The target is a bacterial 2Fe-2S ferredoxin-type domain: MVTIHLNGKDYQVNENSDEPLMRQLTSQGAQIVGACGGAGICMTCAFKVIEGEFTEKTDTEEMMDLPENQRLACQCKPKTDGEIELIY

The starting binder is an antibody Fv: VH: EVQLVESGGGLVQPGGSLRLSCAASGFTVDKKPIHWVRQAPGKGLEWVAYIMARVGVTDYADSVKGRFTISADTSKNTAYLQMNSLRAEDTAVYYCARISQNTSPNPEYSRNYWGQGTLVTVSS VL: DIQMTQSPSSLSASVGDRVTITCRASQDIIIFFAWYQQKPGKAPKLLIYSATNLQSGVPSRFSGSGSGTDFTLTISSLQPEDFATYYCQQYFGIPLTFGQGTKVEIK

Modelled complex:
């Protein structure tokens, strides 16, 4: 388990789960929109990495022209404790 | 420099078939989502399909599902729209495009690229 | 599917006029919203992305506002090259959908 800080709250995330970051955060009540249901074809779950390490970008993320400090929450998991910020 | 060039439009009878090409340059066609958007004469824009070739994902507008197939050939750096069972209402200029879904305040991450369009006319 | 309803369908204006075009989404799309300009025989040109951000090379007389469901494009002082058709578009989800268009004509 690692701790992810978002919007002034800490969330416990299982870095070894098959569940992507978005699902783990929303199951704990985080306010993340995932309009495409986690397919990675939209940007509604995009976030900025403030601190921490995350799994490698997926081929899906590579196709979406993400800035270097941004990830799709439906496409990744944390590897360490971290802090993130939604892009909207 | 990113460019998209459509070709393959023309006159076809109802029930016929046509294949449109979208030749890409300045990027590889499997690295970015490619969209087809059409515009009937004097009408607005209608999204038709997209392909994310690297990950094998496609989707279609309901109006064309089962009749149109989007594909890509990386060796020719070209996307295709195979249009079967054509109808009069499919008459339009067809554009291929890279449409950014990014919201970054840096406009370089939000650039769109459109081809010039190719006209498809479905008429007896 | 997300419906985009544009208003008005057309308008007539003079050079120097302030022009306002509105667009309503059928659901909350946050800021995943764009405005396009299209001239006859040409592909659409992106003007505004993320509801309010001006694309590179677009004149500052164009501005966008709104979030959620209600969005506005404003041209502060209409120029001769601005006579065109304008489309709103959502990119919150697939299918991508466009408004019906607003034709801006010379009075």
């Amino acid at each position: 388990m690692v701790t992810i800080h978002l919007n002034g709250k800490d969330y416990q995330v299982n870095e070894n789960s098959d569940e992507p970051l978005m699902r783990q955060l929303t199951s704990q009540g985080a306010q993340i929109v995932g309009a495409c249901g986690g397919a990675g074809i939209c940007m509604t779950c995009a976030f900025k990495v403030i601190e921490g390490e995350f799994t490698e970008k997926t081929d899906t993320e590579e196709m979406m022209d993400l800035p270097e400090n941004q990830r799709l929450a439906c496409q990744c998991k944390p590897k360490t404790d971290g802090e993130i910020e939604l892009i909207y | 420099e990113v460019q998209l060039v459509e070709s393959g439009g023309g006159l076809v009878q109802p029930g016929g078939s046509l294949r449109l090409s979208c030749a890409a340059s300045g990027f590889t066609v499997d690295k970015k989502p490619i969209h087809w958007v059409r515009q009937a004469p004097g009408k607005g824009l209608e999204w038709v399909a997209y392909i994310m070739a690297r990950v094998g994902v496609t989707d279609y507008a309901d109006s064309v599902k089962g009749r149109f197939t989007i594909s890509a050939d990386t060796s020719k750096n070209t996307a295709y729209l195979q249009m079967n069972s054509l109808r009069a209402e499919d008459t339009a200029v067809y554009y291929c495009a890279r449409i950014s879904q990014n919201t970054s305040p840096n406009p370089e991450y939000s650039r769109n690229y459109w081809g010039q369009g190719t006209l498809v006319t479905v008429s007896s | 599917d997300i419906q985009m309803t544009q208003s008005p369908s057309s308008l007539s204006a003079s050079v120097g006029d302030r022009v306002t075009i509105t667009c309503r989404a059928s659901q909350d799309i946050i800021i995943f919203f764009a405005w396009y300009q299209q001239k006859p025989g040409k592909a659409p040109k992106l003007l505004i992305y993320s509801a309010t951000n001006l694309q590179s090379g677009v004149p500052s007389r164009f501005s966008g506002s709104g979030s959620g469901t209600d969005f506005t494009l404003t041209i502060s002082s209409l120029q001769p090259e601005d006579f065109a058709t304008y489309y709103c578009q959502q990119y919150f989800g697939i299918p991508l959908t466009f408004g019906q268009g607003t034709k801006v004509e010379i009075k």

The heavy chain covers target I41 and the stretch from D59 to P67, pairing basic side chains with D59 and D65. The light chain meets V33, A35, M43, T44 and Y88. Binder residues carry H: or L:, numbered sequentially along each chain, and target residues have no prefix. All structures and binding outcomes here are computed, not measured.

## Variant 1

In H:K31A+H:Y50D+H:M52V, the lysine only grazes E62 and M63, the tyrosine rests on I41, and the methionine spans I41, T60 and M63. Carrying these swaps, the binder is probably far weaker than the starting design, our initial working design. No reliable pose emerges. Stripping two large side chains from hydrophobic I41 is a plausible cause.

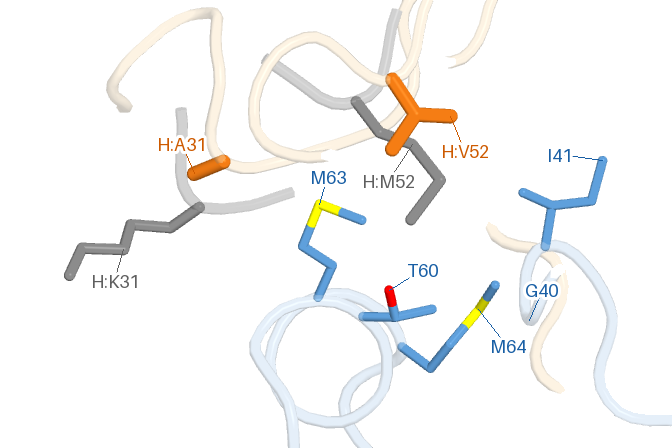
H:M52V and H:K31A near I41, T60 and M63, with old side chains gray, new ones orange and target residues blue. Each close-up shows one of several predicted models, with close polar atoms joined by dashes; the description keeps to bonds found in a majority of the models.

## Variant 2

H:T103V+L:F92L changes a threonine that brushes I87 and a ring lying on V33, A35 and T44. Predicted affinity is essentially unaltered. The valine packs against I87 while the leucine keeps only T44, so a gain may offset a loss.

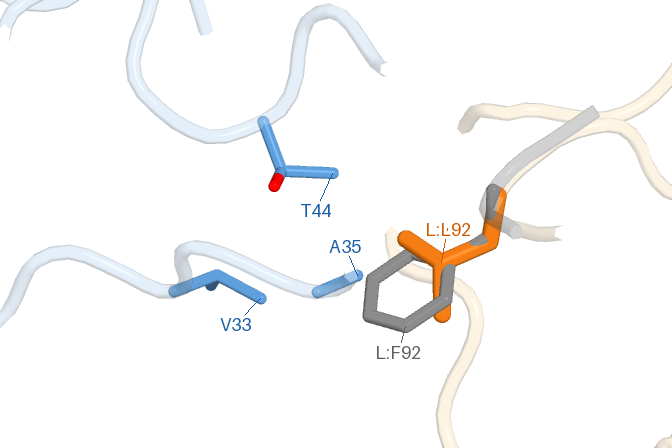
L:F92L beside V33, A35 and T44.

## Variant 3

H:Y50N+H:Y109M+L:F32L replaces three aromatics: the first on I41, the second on L66 and P67, the third on M43, T44 and Y88. The variant is predicted to bind less strongly than the working design. The new residues lose I41, L66 and Y88 respectively, suggesting that they cannot cover what the rings did.

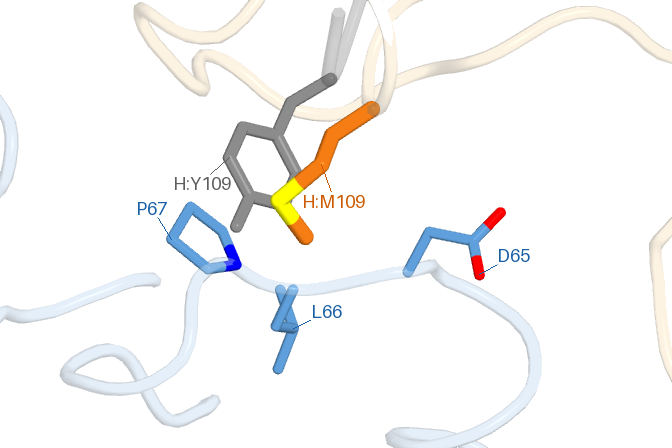
H:Y109M beside D65, L66 and P67.

## Variant 4

H:K32P+L:F32G alters the lysine salt-bridged to D65 and the ring on M43, T44 and Y88. With these swaps, the complex is expected to be much less stable. It has no dependable pose, perhaps because a charge pair and a broad packing surface disappear together.

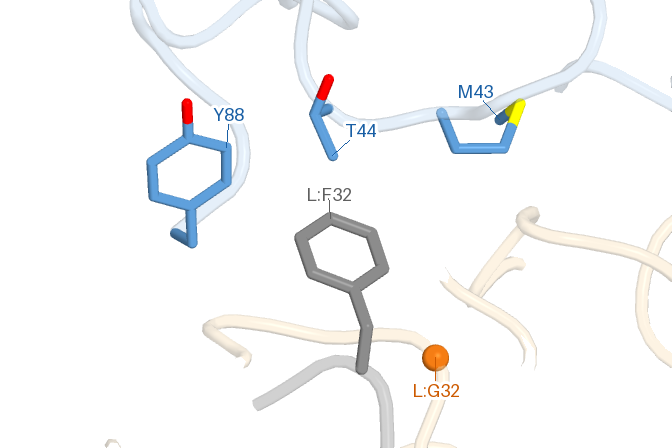
L:F32G laid onto the working design's pose, near M43, T44 and Y88.

## Variant 5

H:Q101R+L:I30P+L:F92Y starts from a glutamine that touches M64 and hydrogen-bonds to the I41 backbone, an isoleucine on Y88, and the ring on V33, A35 and T44. This binder is probably weaker than the working design. Arginine keeps the hydrogen bond but loses M64, proline leaves Y88, and tyrosine misses V33. Thinner nonpolar packing may be the cost.

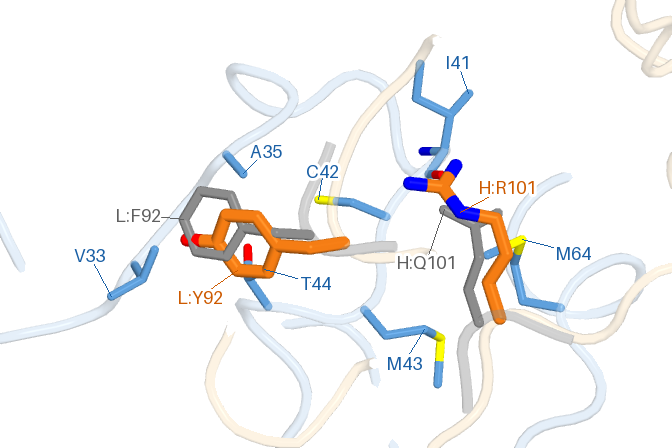
L:F92Y and H:Q101R with V33, A35, I41, T44 and M64.

## Variant 6

L:I30L+L:F32L changes two residues that share Y88, with L:F32 also reaching M43 and T44. Predicted affinity is compromised. Both leucines touch Y88, but M43 and T44 slip away from L:L32. Hydrophobicity alone seems insufficient here without the right shape.

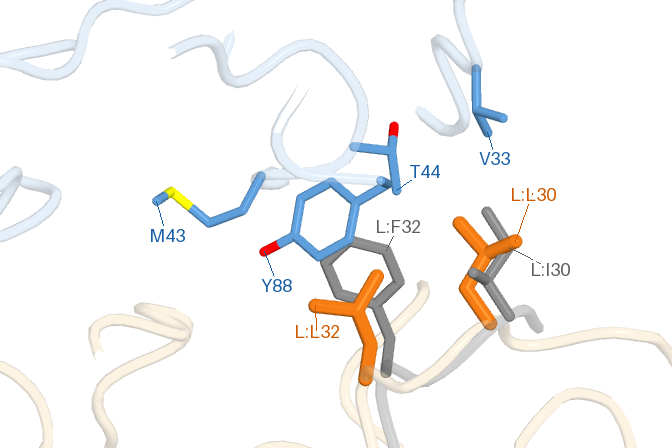
L:F32L and L:I30L near M43, T44 and Y88.

## Variant 7

H:V55L+L:F32Y+L:F92R involves a valine against D59 and the two light-chain rings flanking T44. The variant is predicted to bind far less strongly, and its placement is uncertain. A charge facing V33 and A35, or a crowded hydroxyl at L:32, could be responsible.

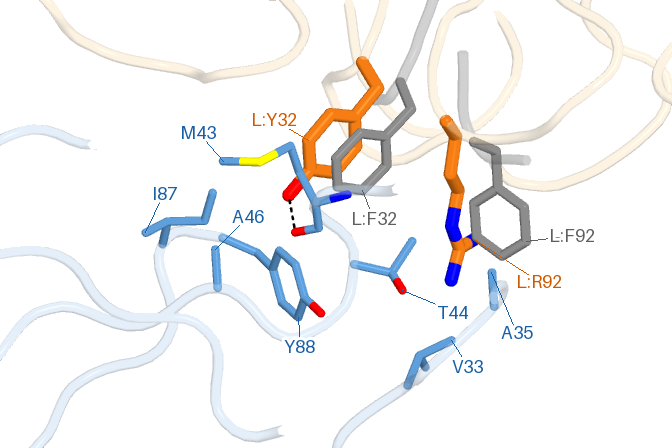
L:F32Y and L:F92R with V33, A35, M43, T44 and Y88.

## Variant 8

In H:N102F+L:I30V, the asparagine hydrogen-bonds to the D65 backbone and the isoleucine lies on Y88. The modelled complex becomes less stable. Valine keeps Y88 and the new ring reaches M43, L66, P67 and I87, but the D65 bond goes, as do the holds of H:Y50 and H:Q101 on I41. The added bulk may lever neighbouring residues off the target.

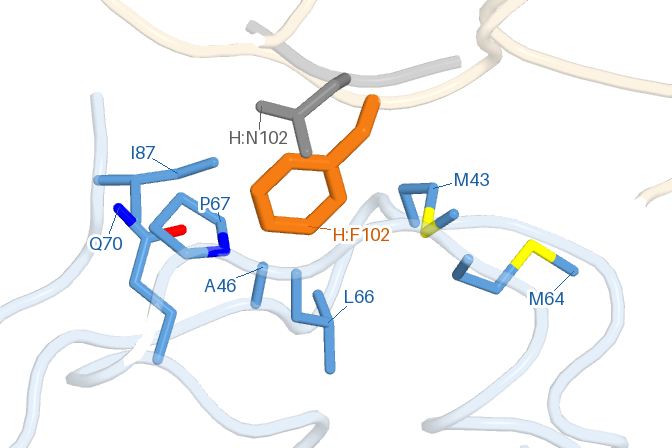
H:N102F among M43, L66, P67 and I87.

## Variant 9

H:V55F+H:Y109D+L:I30V changes the residues on D59, on L66 and P67, and on Y88, respectively. The binder is probably much weaker, with no trustworthy pose to inspect. One suspect is the aspartate, which replaces a packing ring with negative charge near D65.

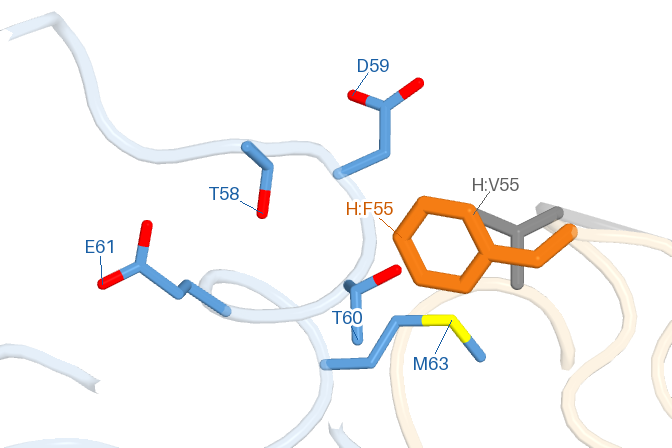
H:V55F laid onto the working design's pose, near D59, T60 and M63.

## Variant 10

H:N102D+H:Y109K replaces the hydrogen-bond partner of the D65 backbone and the ring over L66 and P67. Computed affinity falls. The aspartate only skims M43 and D65, and the lysine barely reaches D65. Aspartate lacks asparagine's amide donor, which may explain the missing bond.

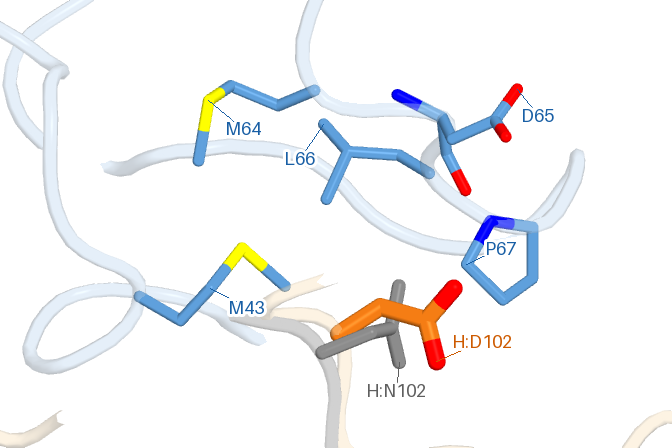
H:N102D near M43 and D65.

## Variant 11

H:Y50V+H:V55K+L:I30M alters residues resting on I41, D59 and Y88, in that order. Binding is predicted to be far weaker than the working design's. Methionine keeps Y88 and adds V33, but valine loses I41 and lysine grazes T60 without pairing with D59. The heavy-chain losses apparently dominate.

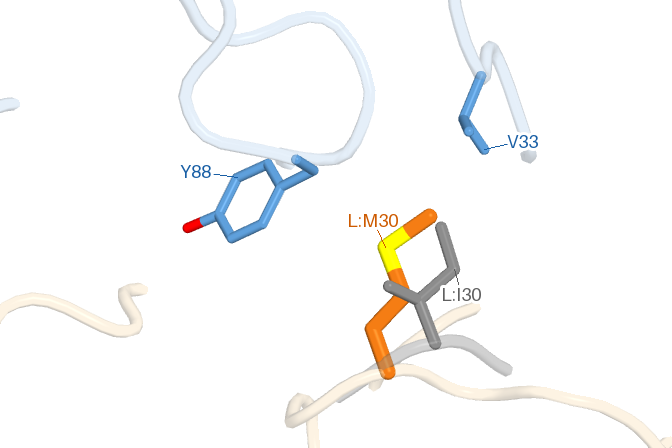
L:I30M beside V33 and Y88.

## Variant 12

H:K32D+H:Y109P changes the lysine paired with D65 and the tyrosine on L66 and P67. The complex is expected to be much less stable, and no convincing pose is found. Aspartate probably repels D65, while proline removes the ring and may distort CDR-H3.

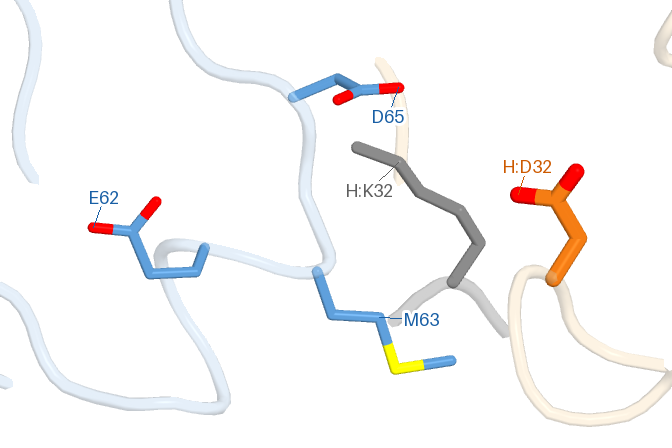
H:K32D near E62, M63 and D65.

## Variant 13

In H:D30N+H:R54K+H:Y109R, the aspartate grazes M63, the arginine touches M63 and salt-bridges D59, and the tyrosine covers L66 and P67. This binder is probably about as strong as the working design. Asparagine still grazes M63, and lysine retains the D59 bridge. The new arginine pairs with D65, bonds to the D65 and L66 backbones and packs on P67, perhaps compensating for the ring as lysine did not.

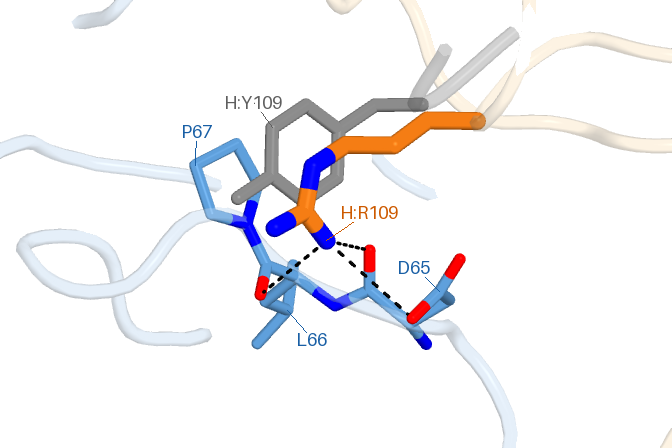
H:Y109R beside D65, L66 and P67.

## Variant 14

L:I30E+L:F92D+L:I94G replaces the isoleucine on Y88, the ring on V33, A35 and T44, and an isoleucine just reaching I41. Predicted affinity is severely compromised, leaving the pose unresolved. Two carboxylates are probably ill suited to this largely nonpolar face of an acidic protein.

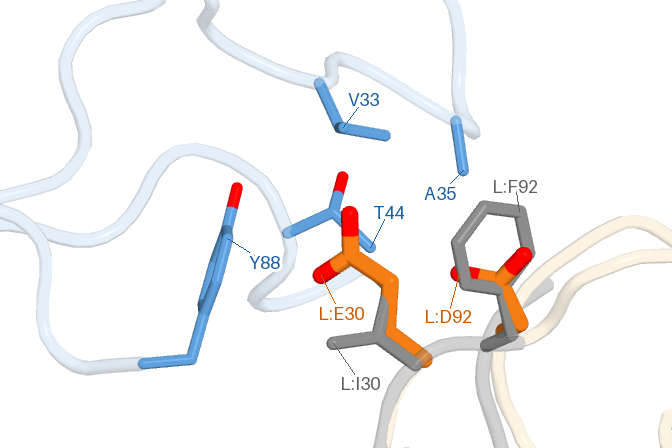
L:F92D and L:I30E laid onto the working design's pose, near V33, A35, T44 and Y88.

## Variant 15

H:P33I+H:V55L+H:Q101M changes a proline on M63, the valine on D59, and the glutamine contacting I41 and M64. The variant is predicted to bind about as strongly as the working design. Isoleucine sits loosely by M63 and M64, leucine shifts to T60 and M63, and methionine trades the hydrogen bond for packing on C42 while keeping M64. These changes may roughly cancel.

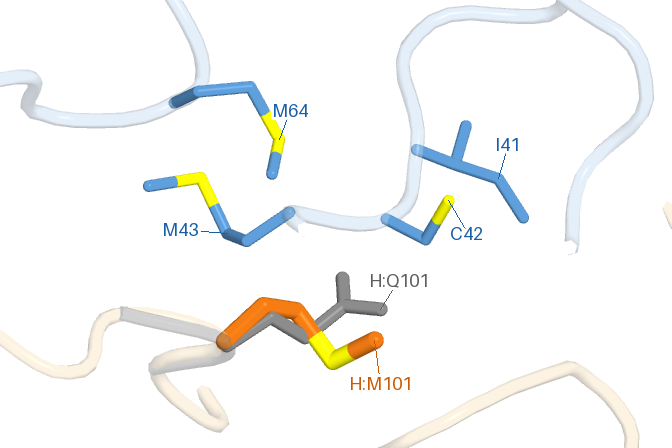
H:Q101M with I41, C42, M43 and M64.

## Variant 16

H:Q101M+L:F92Y revisits the glutamine at I41 and M64 and the ring on V33, A35 and T44. The complex is expected to be more stable, and this becomes the working design. Methionine packs on I41, C42 and M64, tyrosine keeps all three of the ring's partners, and H:P33 gains I41. A flexible nonpolar chain appears to suit this sulfur-rich patch, though neither swap is tested alone.

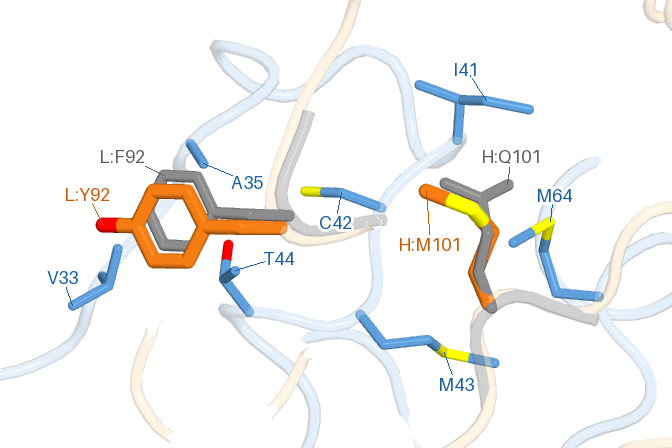
L:F92Y and H:Q101M with V33, A35, I41, C42, T44 and M64.

## Variant 17

In H:T103V+H:N112Q+L:G93T, the threonine now packs on I87, the asparagine has no lasting target contact, and the glycine skims A35. The binder is probably stronger than the working design, and all three swaps carry forward. Valine keeps I87 and glutamine stays clear of the target. L:T93 packs on A35 and hydrogen-bonds to its backbone, while H:N102 gains a bond to Q70. These bonds plausibly outweigh some packing lost at I41, T60 and D65.

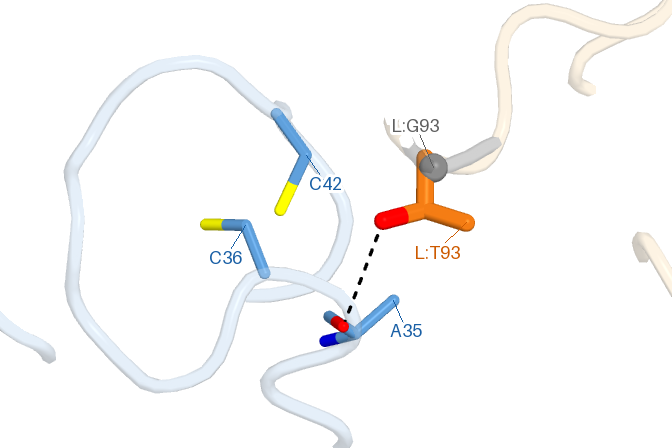
L:G93T beside A35, C36 and C42.

## Variant 18

H:P33V+H:N106D+H:Y109W changes the proline on I41 and M63, an asparagine without steady contact, and the tyrosine on L66 and P67. Predicted affinity improves, and these swaps are kept too. Tryptophan covers D65 as well as L66 and P67, valine keeps only I41, and H:M52 regains T60. The broader ring is a likely contributor; the aspartate makes no steady contact that would explain a gain.

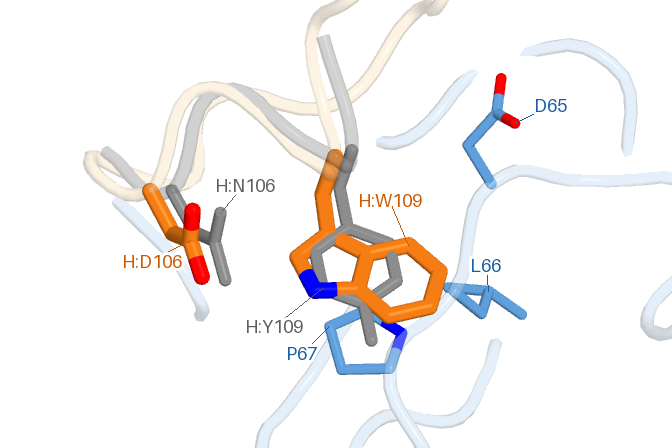
H:Y109W and H:N106D with D65, L66 and P67.

## What the target wants

The best design is variant 18, predicted to bind far better than the start and with a confidently modelled interface: VH: EVQLVESGGGLVQPGGSLRLSCAASGFTVDKKVIHWVRQAPGKGLEWVAYIMARVGVTDYADSVKGRFTISADTSKNTAYLQMNSLRAEDTAVYYCARISMNVSPDPEWSRQYWGQGTLVTVSS VL: DIQMTQSPSSLSASVGDRVTITCRASQDIIIFFAWYQQKPGKAPKLLIYSATNLQSGVPSRFSGSGSGTDFTLTISSLQPEDFATYYCQQYYTIPLTFGQGTKVEIK

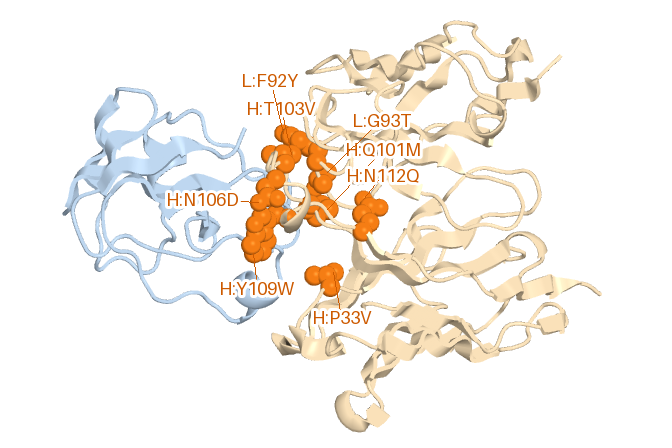
The final complex, with the target pale blue, the binder pale orange and side chains that differ from the start as orange spheres.

Because the swaps come in groups, preferences at single positions remain inferences. The predictions favor nonpolar cover over I41, C42, M63 and M64, supplied by H:Y50, H:M52 and methionine at H:101, with valines at H:33 on I41 and H:103 on I87. They favor a broad ring at H:109 over L66 and P67, although arginine appears tolerable. On the light chain, they favor keeping L:I30 and L:F32 against Y88, with tyrosine at L:92 over A35 and T44.

The favored polar partners are H:K32 for the D65 carboxylate, H:N102 for the D65 backbone and Q70, threonine at L:93 for the A35 backbone, and a basic residue at H:54 near D59. The predictions argue against shrinking H:Y50 or L:F32, placing acids beside D65, charging L:92, or trading the H:102 amide for bulk.